# Substitutions in a minibinder against a fungal short-chain oxidoreductase

The target is a short-chain oxidoreductase from leotiomyceta, possibly one domain of the protein.

Target sequence: MATYLITGSSRGLGLALATRLASLPKSDVGSIFATSRRDNAKLNELVESSDRVGFVPMDVTDERSIAEAVKLVEIRLQGRGLDVLINNVGVMPATRGGIEKMDDLMETFNTNVASTHLVTKAFLPLLRKGQRKTVTNISTTLGSINMASNYKFMPVPAYKITKAALNMLTVQYAQSYADEGFTFFAVSPGWLQTDQGGSRADLTPETGAEAVVKTIQNATPAENGRFFNIHVPGWEKHDGLNQYNGSEVPW

Its site consists mostly of loops, combining exposed backbone, hydrophobic side chains and several arginines. The binder has 68 residues and meets it with two helices and neighbouring loops.

Starting design: SRRRRDDDDDLFEDFDDEEFLSLALEFYKKRYKISEDADDSDLGGVSLEEIEEEFEEFFMSFYNNVSE

The predicted pose of the binder on its target:
């Protein structure tokens, strides 16, 4: 019964991940630490409806907030370790007028890359006590240098740059902690629909979360230092921008 | 405007109309495997406005699912 922590759990994919984990058998999924800077009504509904989901306030850009979150999680674990860390927090600022107008790269790097390092570093002692020793970084095909020509229409250069950097951070942690039996890997969660019924994106958040959770549950040390697309049945050979076949995404 | 969820309509307000249309057309041709050389007026009964709406929905779905 694996213990999970998810950053950025108040909305979007993070909330869908916590919700999916809470629906799985207790033999597979134990305590679920849903973190975000602030709670909200939807996250509170999940926490109230599931005895294994707990809200933990954490600002991933604030080392003091992270340290307090580690202490709270450690208390709630009651001597158990943390099995899986899911680094999901990110921001995607748009840039108009071409790359020379990008003025938010440093701020975006702090949120999308530096924060993941700070959180991962801070939770390592609890992860060492865990059985799964797994860290999943939510990345994107938009961060693939190899695939960059496919996504010129996305005016989000700071997001693209920082997700490529997150991919390398994943590799650096994977190399540093392989001898301790850790599995660090990146996952692209697919292009998800909004609550507002936008049908033009590929997948619902629920479908994306289900596929990400399956990828994490199936991960072994063989996946250490690698970058994967999710697998969604029926989407393996989709005639569009994305094929969700579970294959490795090129860097 | 990192906290401007209530102001999502403003996300594209600063884009030049020609720039937005160009991005939307590139998205549409890529998504539906239409030649980059295709004339913008020859997209098979789909208006430029519909193309822009599809691109906006696509982008906003992706944008709205990125957690802070």
């Amino acid at each position: 019964m694996a213990t999970y922590l998810i950053t950025g759990s108040s909305r979007g994919l993070g909330l869908a991940l916590a919700t999916r984990l809470a629906s799985l058998p207790k033999s597979d999924v134990g305590s679920i630490f849903a973190t975000s800077r602030r709670d909200n009504a939807k996250l509170n509904e999940l926490v109230e409806s599931s005895d294994r989901v707990g809200f933990v306030p954490m600002d991933v850009t604030d080392e003091r907030s992270i340290a307090e979150a580690v202490k709270l999680v450690e208390i709630r674990l009651q001597g158990r370790g943390l099995d899986v860390l899911i680094n999901n927090v990110g921001v995607m600022p748009a840039t108009r007028g071409g790359i020379e107008k990008m003025d938010d790269l440093m701020e975006t790097f702090n949120t999308n890359v530096a924060s993941t390092h700070l959180v991962t570093k801070a939770f390592l002692p609890l992860l060492r006590k865990g059985q799964r020793k797994t860290v999943t970084n939510i990345s994107t095909t938009l961060g693939s240098i190899n695939m960059a020509s496919n996504y010129k229409f996305m005016p989000v250069p700071a997001y693209k740059i920082t997700k490529a950097a997150l991919n390398m951070l994943t590799v650096q942690y994977a190399q540093s902690y392989a001898d301790e039996g850790f599995t660090f890997f990146a996952v692209s969660p697919g292009w998800l629909q909004t609550d507002q019924g936008g049908s033009r994106a590929d997948l619902t958040p629920e479908t994306g979360a289900e596929a990400v959770v399956k990828t994490i549950q199936n991960a072994t040390p063989a996946e250490n230092g690698r970058f994967f697309n999710i697998h969604v049945p029926g989407w393996e050979k989709h005639d569009g921008l994305n094929q969700y076949n579970g294959s490795e995404v090129p860097w | 405007s990192r906290r401007r969820r209530d102001d999502d309509d403003d996300l594209f307000e600063d884009f030049d109309d020609e720039e937005f249309l160009s991005l939307a057309l590139e998205f549409y041709k890529k998504r539906y495997k239409i030649s980059e050389d295709a004339d913008d007026s020859d997209l098979g009964g789909v208006s430029l406005e519909e193309i822009e709406e599809e691109f906006e929905e696509f982008f906003m779905s992706f944008y709205n699912n990125v957690s802070e």

Every structure and binding effect described here is predicted by computation, not measured. Each candidate modifies the running best. Substitutions are always in the binder, and the residues they contact belong to the target.

## 1. E54W and F62L

In helix 2, E54 forms a salt bridge with target R200, while F62 lies against M92, L142, M154, Y159 and W191. The substitutions are expected to weaken the complex. No reliable pose emerges; the lost charge pair or the smaller hydrophobic side chain could be responsible.

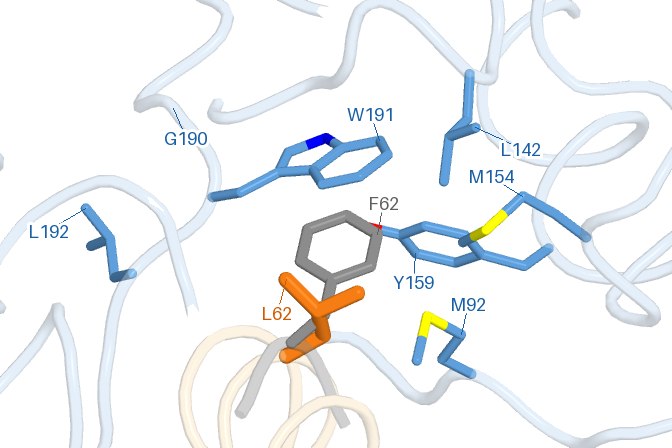
F62L near target M92, M154, Y159 and W191, with the old side chain gray, the new one orange and target residues blue. The close-ups each come from a single predicted structure, whose polar contacts are dashed; only those that persist from model to model count as bonds in the text.

## 2. L23T and R31D

In helix 1, L23 rests on target F153 and P155. R31 contacts D202, L241 and the R200 backbone. Once both are replaced, the predicted interaction weakens. The binder's placement is uncertain, but aspartate near D202 would plausibly turn attraction into repulsion.

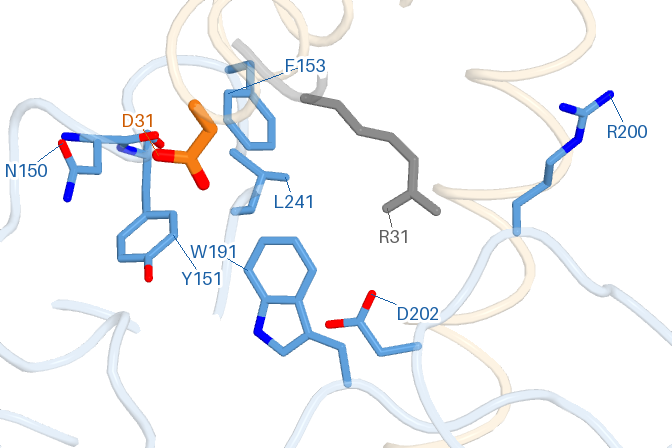
R31D, overlaid on the earlier pose, near target R200, D202 and L241.

## 3. K30M and S61D

K30 touches target N150, F153 and L241, and S61 hydrogen-bonds to the L192 backbone. As a result of these substitutions, predicted affinity holds. M30 keeps the same partners, suggesting that charge is dispensable there. D61 trades its predecessor's bond for bonds to T194, S199 and R200, without evident net benefit.

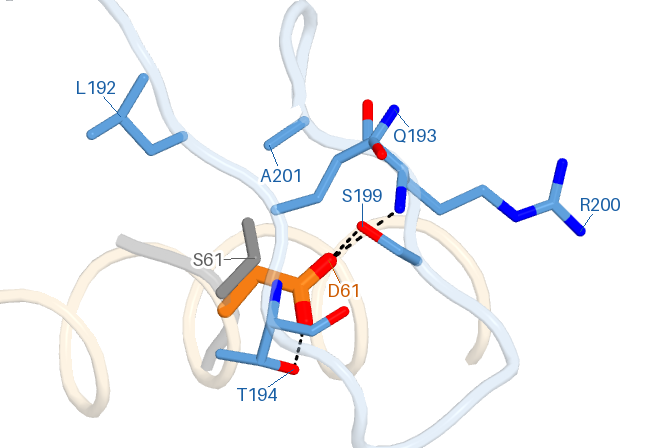
S61D beside target Q193, T194, S199 and R200.

## 4. E26Q and K33E

E26 lies against target K152 and F153, and loop residue K33 pairs with D239. This candidate is expected to leave the complex essentially unchanged. Q26 only grazes its neighbours. E33 approaches the like-charged D239 but bonds to the G240 backbone, perhaps compensating.

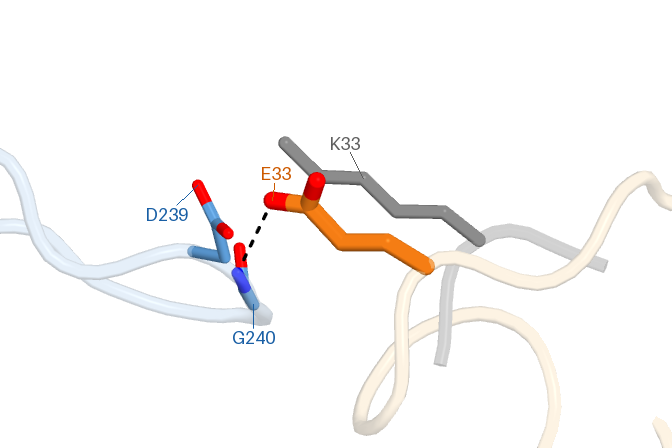
K33E beside target D239 and G240.

## 5. F27S and R31H

F27 sits against target F153 and L241, and R31 forms a salt bridge with D202. With both substitutions, the modelled interaction weakens and no dependable pose remains. Serine probably leaves the hydrophobic patch uncovered, while histidine lacks arginine's reach and steady charge.

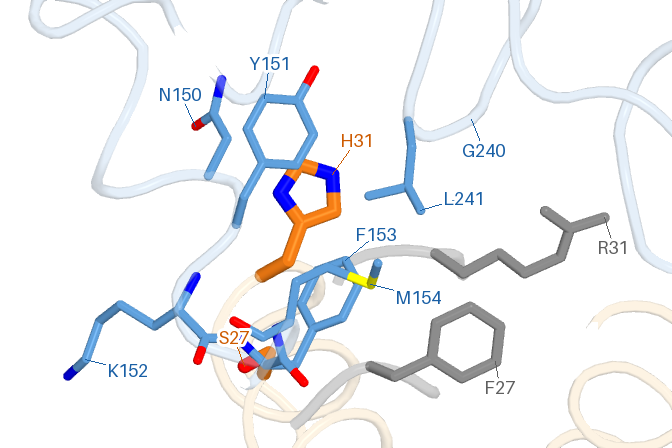
F27S and R31H, overlaid on the earlier pose, near target F153 and L241.

## 6. F15V and E57N

Loop residue F15 covers target A94, R96 and P155, while E57 pairs with R200. Predicted affinity decreases. The pose is unresolved, so the loss could reflect valine's smaller surface, the missing negative charge, or both.

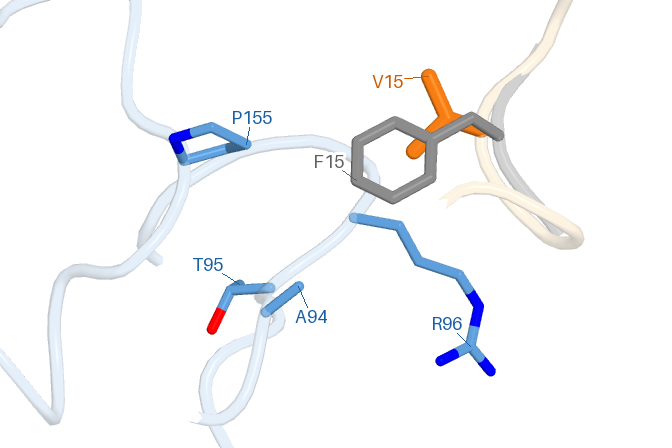
F15V near target A94, R96 and P155.

## 7. E19P and K30R

E19 contacts target R96 and the G97 backbone; K30 touches N150, F153 and L241. The pair is expected to weaken the complex. No trustworthy pose results. Proline may distort helix 1, though arginine's effect cannot be separated.

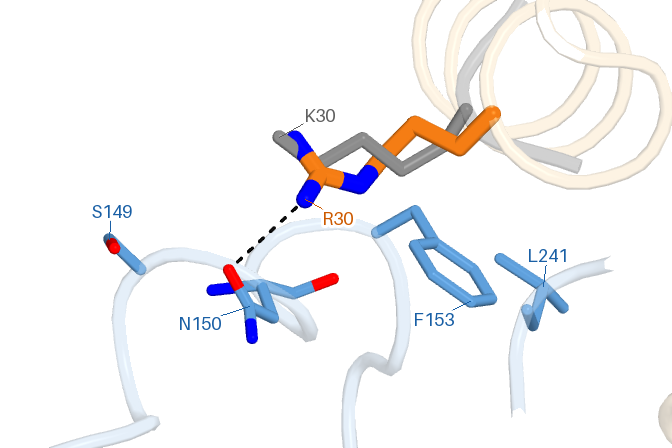
K30R near target N150, F153 and L241.

## 8. Y63S and N64E

Y63 leans on target M92. N64 touches T194 and bonds through its backbone to R11. The modelled interaction persists almost unaltered. S63 nearly loses M92 and E64 retains both contacts, so the ring at 63 appears to contribute little.

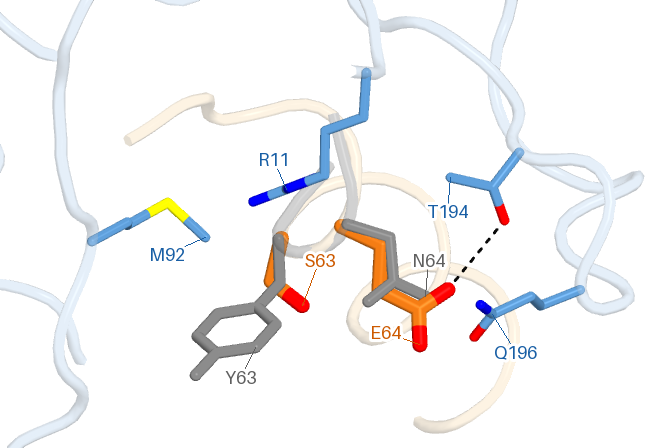
Y63S and N64E near target R11, M92 and T194.

## 9. L11Y and L23R

L11 only brushes target A94, whereas L23 rests on F153 and P155. Predicted affinity holds. Y11 adds bonds to the M92 and A94 backbone, and R23 to that of K152. Arginine also keeps leucine's partners, probably through its long aliphatic stem.

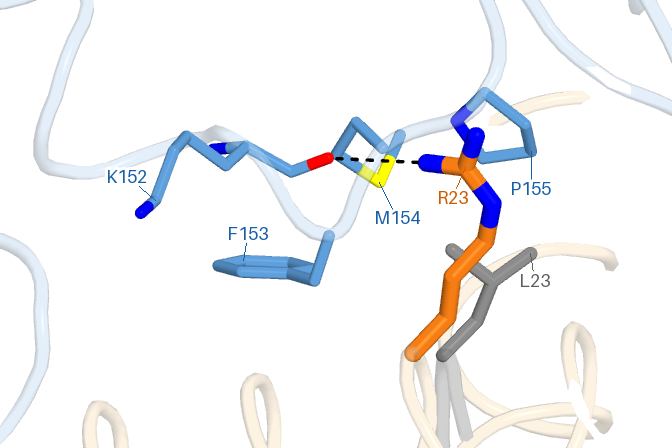
L23R beside target K152, F153 and P155.

## 10. F58Y and V66L

F58 contacts target F153, M154 and W191; V66, in the tail, contacts G90, V91 and M92. These substitutions are expected to strengthen the complex, and the candidate becomes the running best. Y58 hydrogen-bonds to D202 and lies against W191, R200, A201 and L241, while L66 reaches Y159. Either longer side chain may fill the site better.

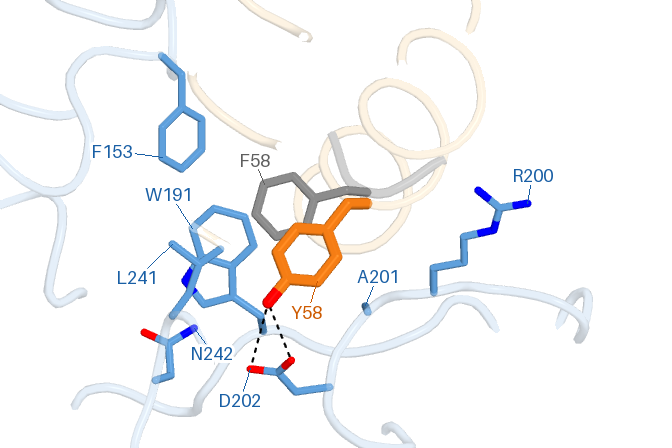
F58Y among target W191, R200, D202 and L241.

## 11. F27D and L66K

F27 covers target F153 and L241, and L66 sits against V91, M92 and Y159. Once they are replaced, the predicted interaction weakens sharply. No credible pose is found. Both substitutions put charge where hydrophobic surfaces met, likely making burial costly.

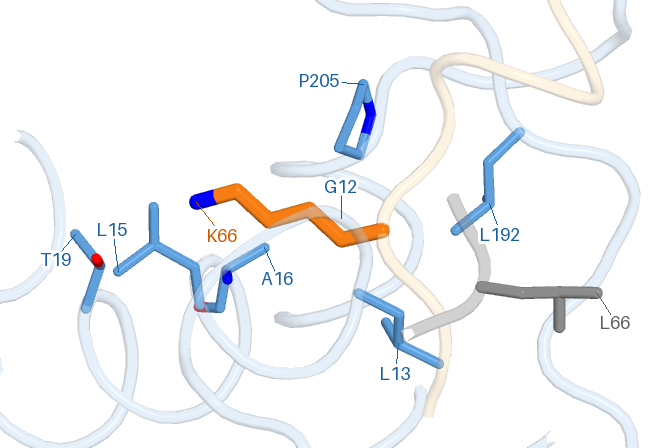
L66K, overlaid on the earlier pose, with target G12, L13 and L192.

## 12. L11P and K30A

L11 grazes target A94, and K30 now touches N150 and F153. Predicted affinity increases, and both substitutions carry forward. P11 remains marginal, A30 keeps only F153, and binder Y58 loses its bond to D202. The contacts do not explain the gain; proline might stiffen the loop, or alanine steady the helix.

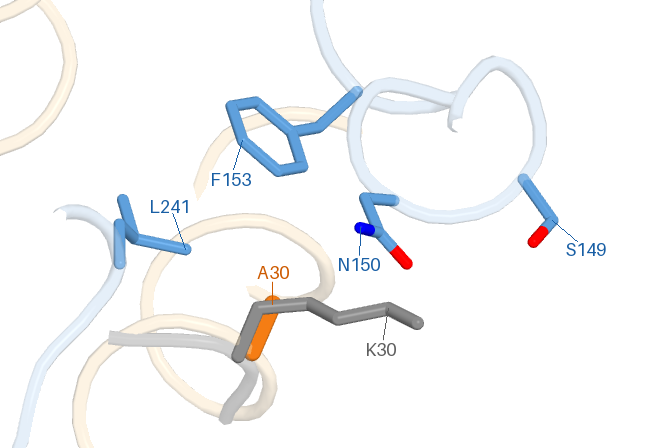
K30A near target N150, F153 and L241.

## 13. R31E and S61G

R31 now contacts target W191, L241 and the R200 backbone, while S61 hydrogen-bonds to W191. The pair is expected to weaken the complex. E31 bonds to the L241 backbone but sits near D202, and G61 loses the W191 bond. Charge repulsion and a looser helix are both plausible causes.

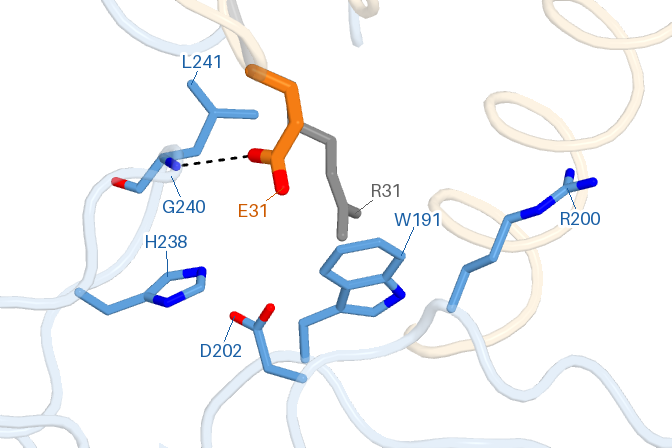
R31E near target D202, G240 and L241.

## 14. L23Q and F55S

L23 lies on target F153 and P155, which F55 only skims. The modelled interaction weakens greatly, with no reliable pose. Since position 23 tolerated arginine, polarity there is an incomplete explanation. F55 may support the binder's own fold, but neither substitution is isolated.

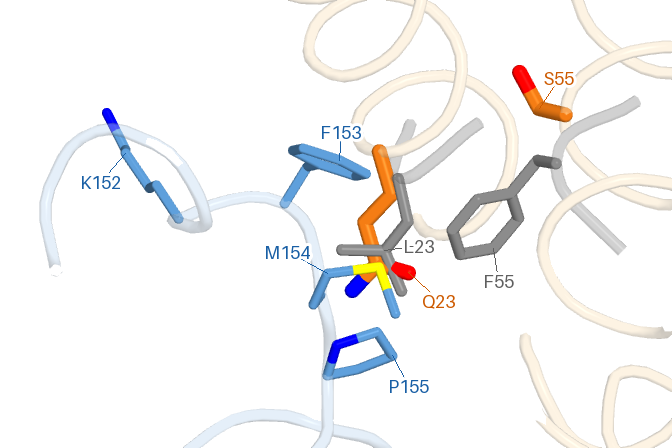
L23Q and F55S near target F153 and P155.

## 15. E57N and N64W

E57 bonds to the backbone of target S199 and R200; N64 contacts R11 and T194. Predicted affinity decreases. N57 gives up those bonds, while W64 keeps its partners and leans further on R11. Both candidates carrying E57N fare worse, suggesting that glutamate's reach or charge matters.

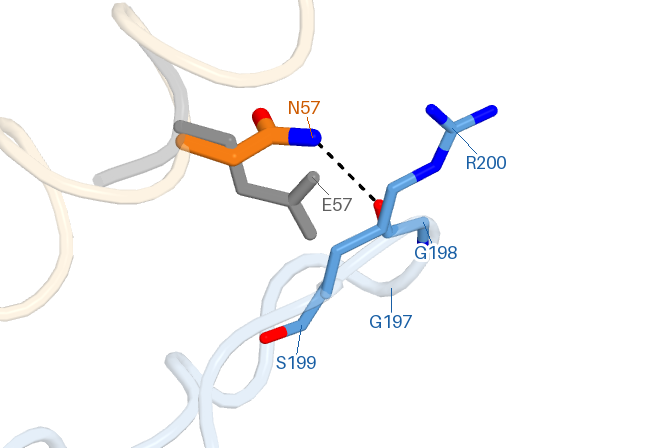
E57N near target G198, S199 and R200.

## 16. S61D and S67D

S61 bonds to target W191, and S67 to the backbone of G8 and G90. The substitutions are expected to strengthen the complex and join the running best. D61 bonds to W191, T194 and S199. D67 keeps G90 and engages S10 and R11, whose loop backbone likely suits a carboxylate. S61D brought no gain alongside K30M, so D67 or the altered background may matter.

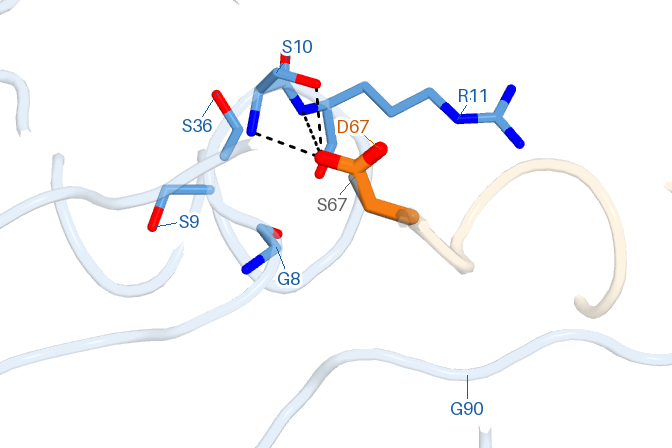
S67D beside target G8, S10, R11 and G90.

## 17. E53Q and L66I

E53 has no lasting target contact, and L66 touches G90, V91 and M92. The predicted interaction stays about the same, so neither substitution is kept. Q53 remains unengaged, and I66 exchanges V91 for Y159. Either hydrophobic isomer seems to fit.

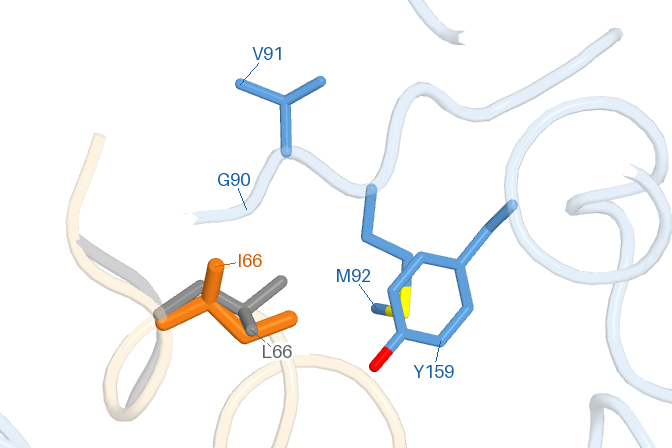
L66I among target G90, V91, M92 and Y159.

## 18. F12L and N64D

F12 just grazes target P155, and N64 rests on T194. Predicted affinity increases, making this the running best. L12 has no lasting contact, while D64 adds Q196 and a backbone bond to R11. Negative charge near R11 might help, but glutamate here brought no gain alongside Y63S, so the cause remains uncertain.

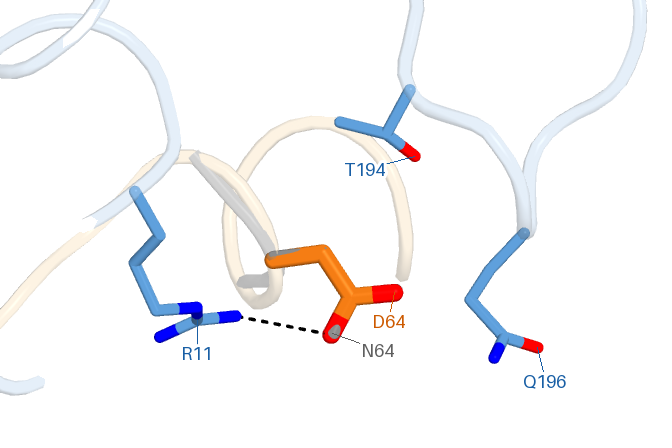
N64D beside target R11, T194 and Q196.

## What the predictions favor

The best design overall is candidate 18, carrying L11P, F12L, K30A, F58Y, S61D, N64D, V66L and S67D. It is predicted to bind far better than the start, with a confidently modelled interface.

Final design: SRRRRDDDDDPLEDFDDEEFLSLALEFYKARYKISEDADDSDLGGVSLEEIEEEFEEYFMDFYDNLDE

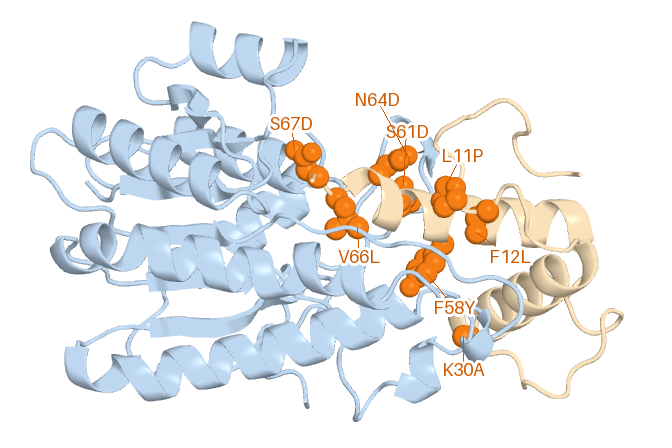
The final complex, with the target pale blue, the binder pale orange and substituted side chains as orange spheres.

Because substitutions came in pairs, individual preferences are inferences. The predictions favor aromatic binder residues at 15, 27, 58, 59 and 62, covering target A94, M92, F153 to P155, W191 and L241. Position 66 suits leucine or isoleucine against M92 and Y159, and 23 suits leucine or arginine's long stem.

Acidic residues complete the interface: binder E54 and E57 at target R200, D61 at W191 and T194, D64 and D67 near R11, and E68 at R37. Arginine remains preferred at 31, whereas 30 can be small.

The predictions argue against shrinking F15, F27, F55 or F62, putting charge at 27 or 66, placing an acid at 31 near target D202, replacing E57 with asparagine, or introducing proline at 19 in helix 1.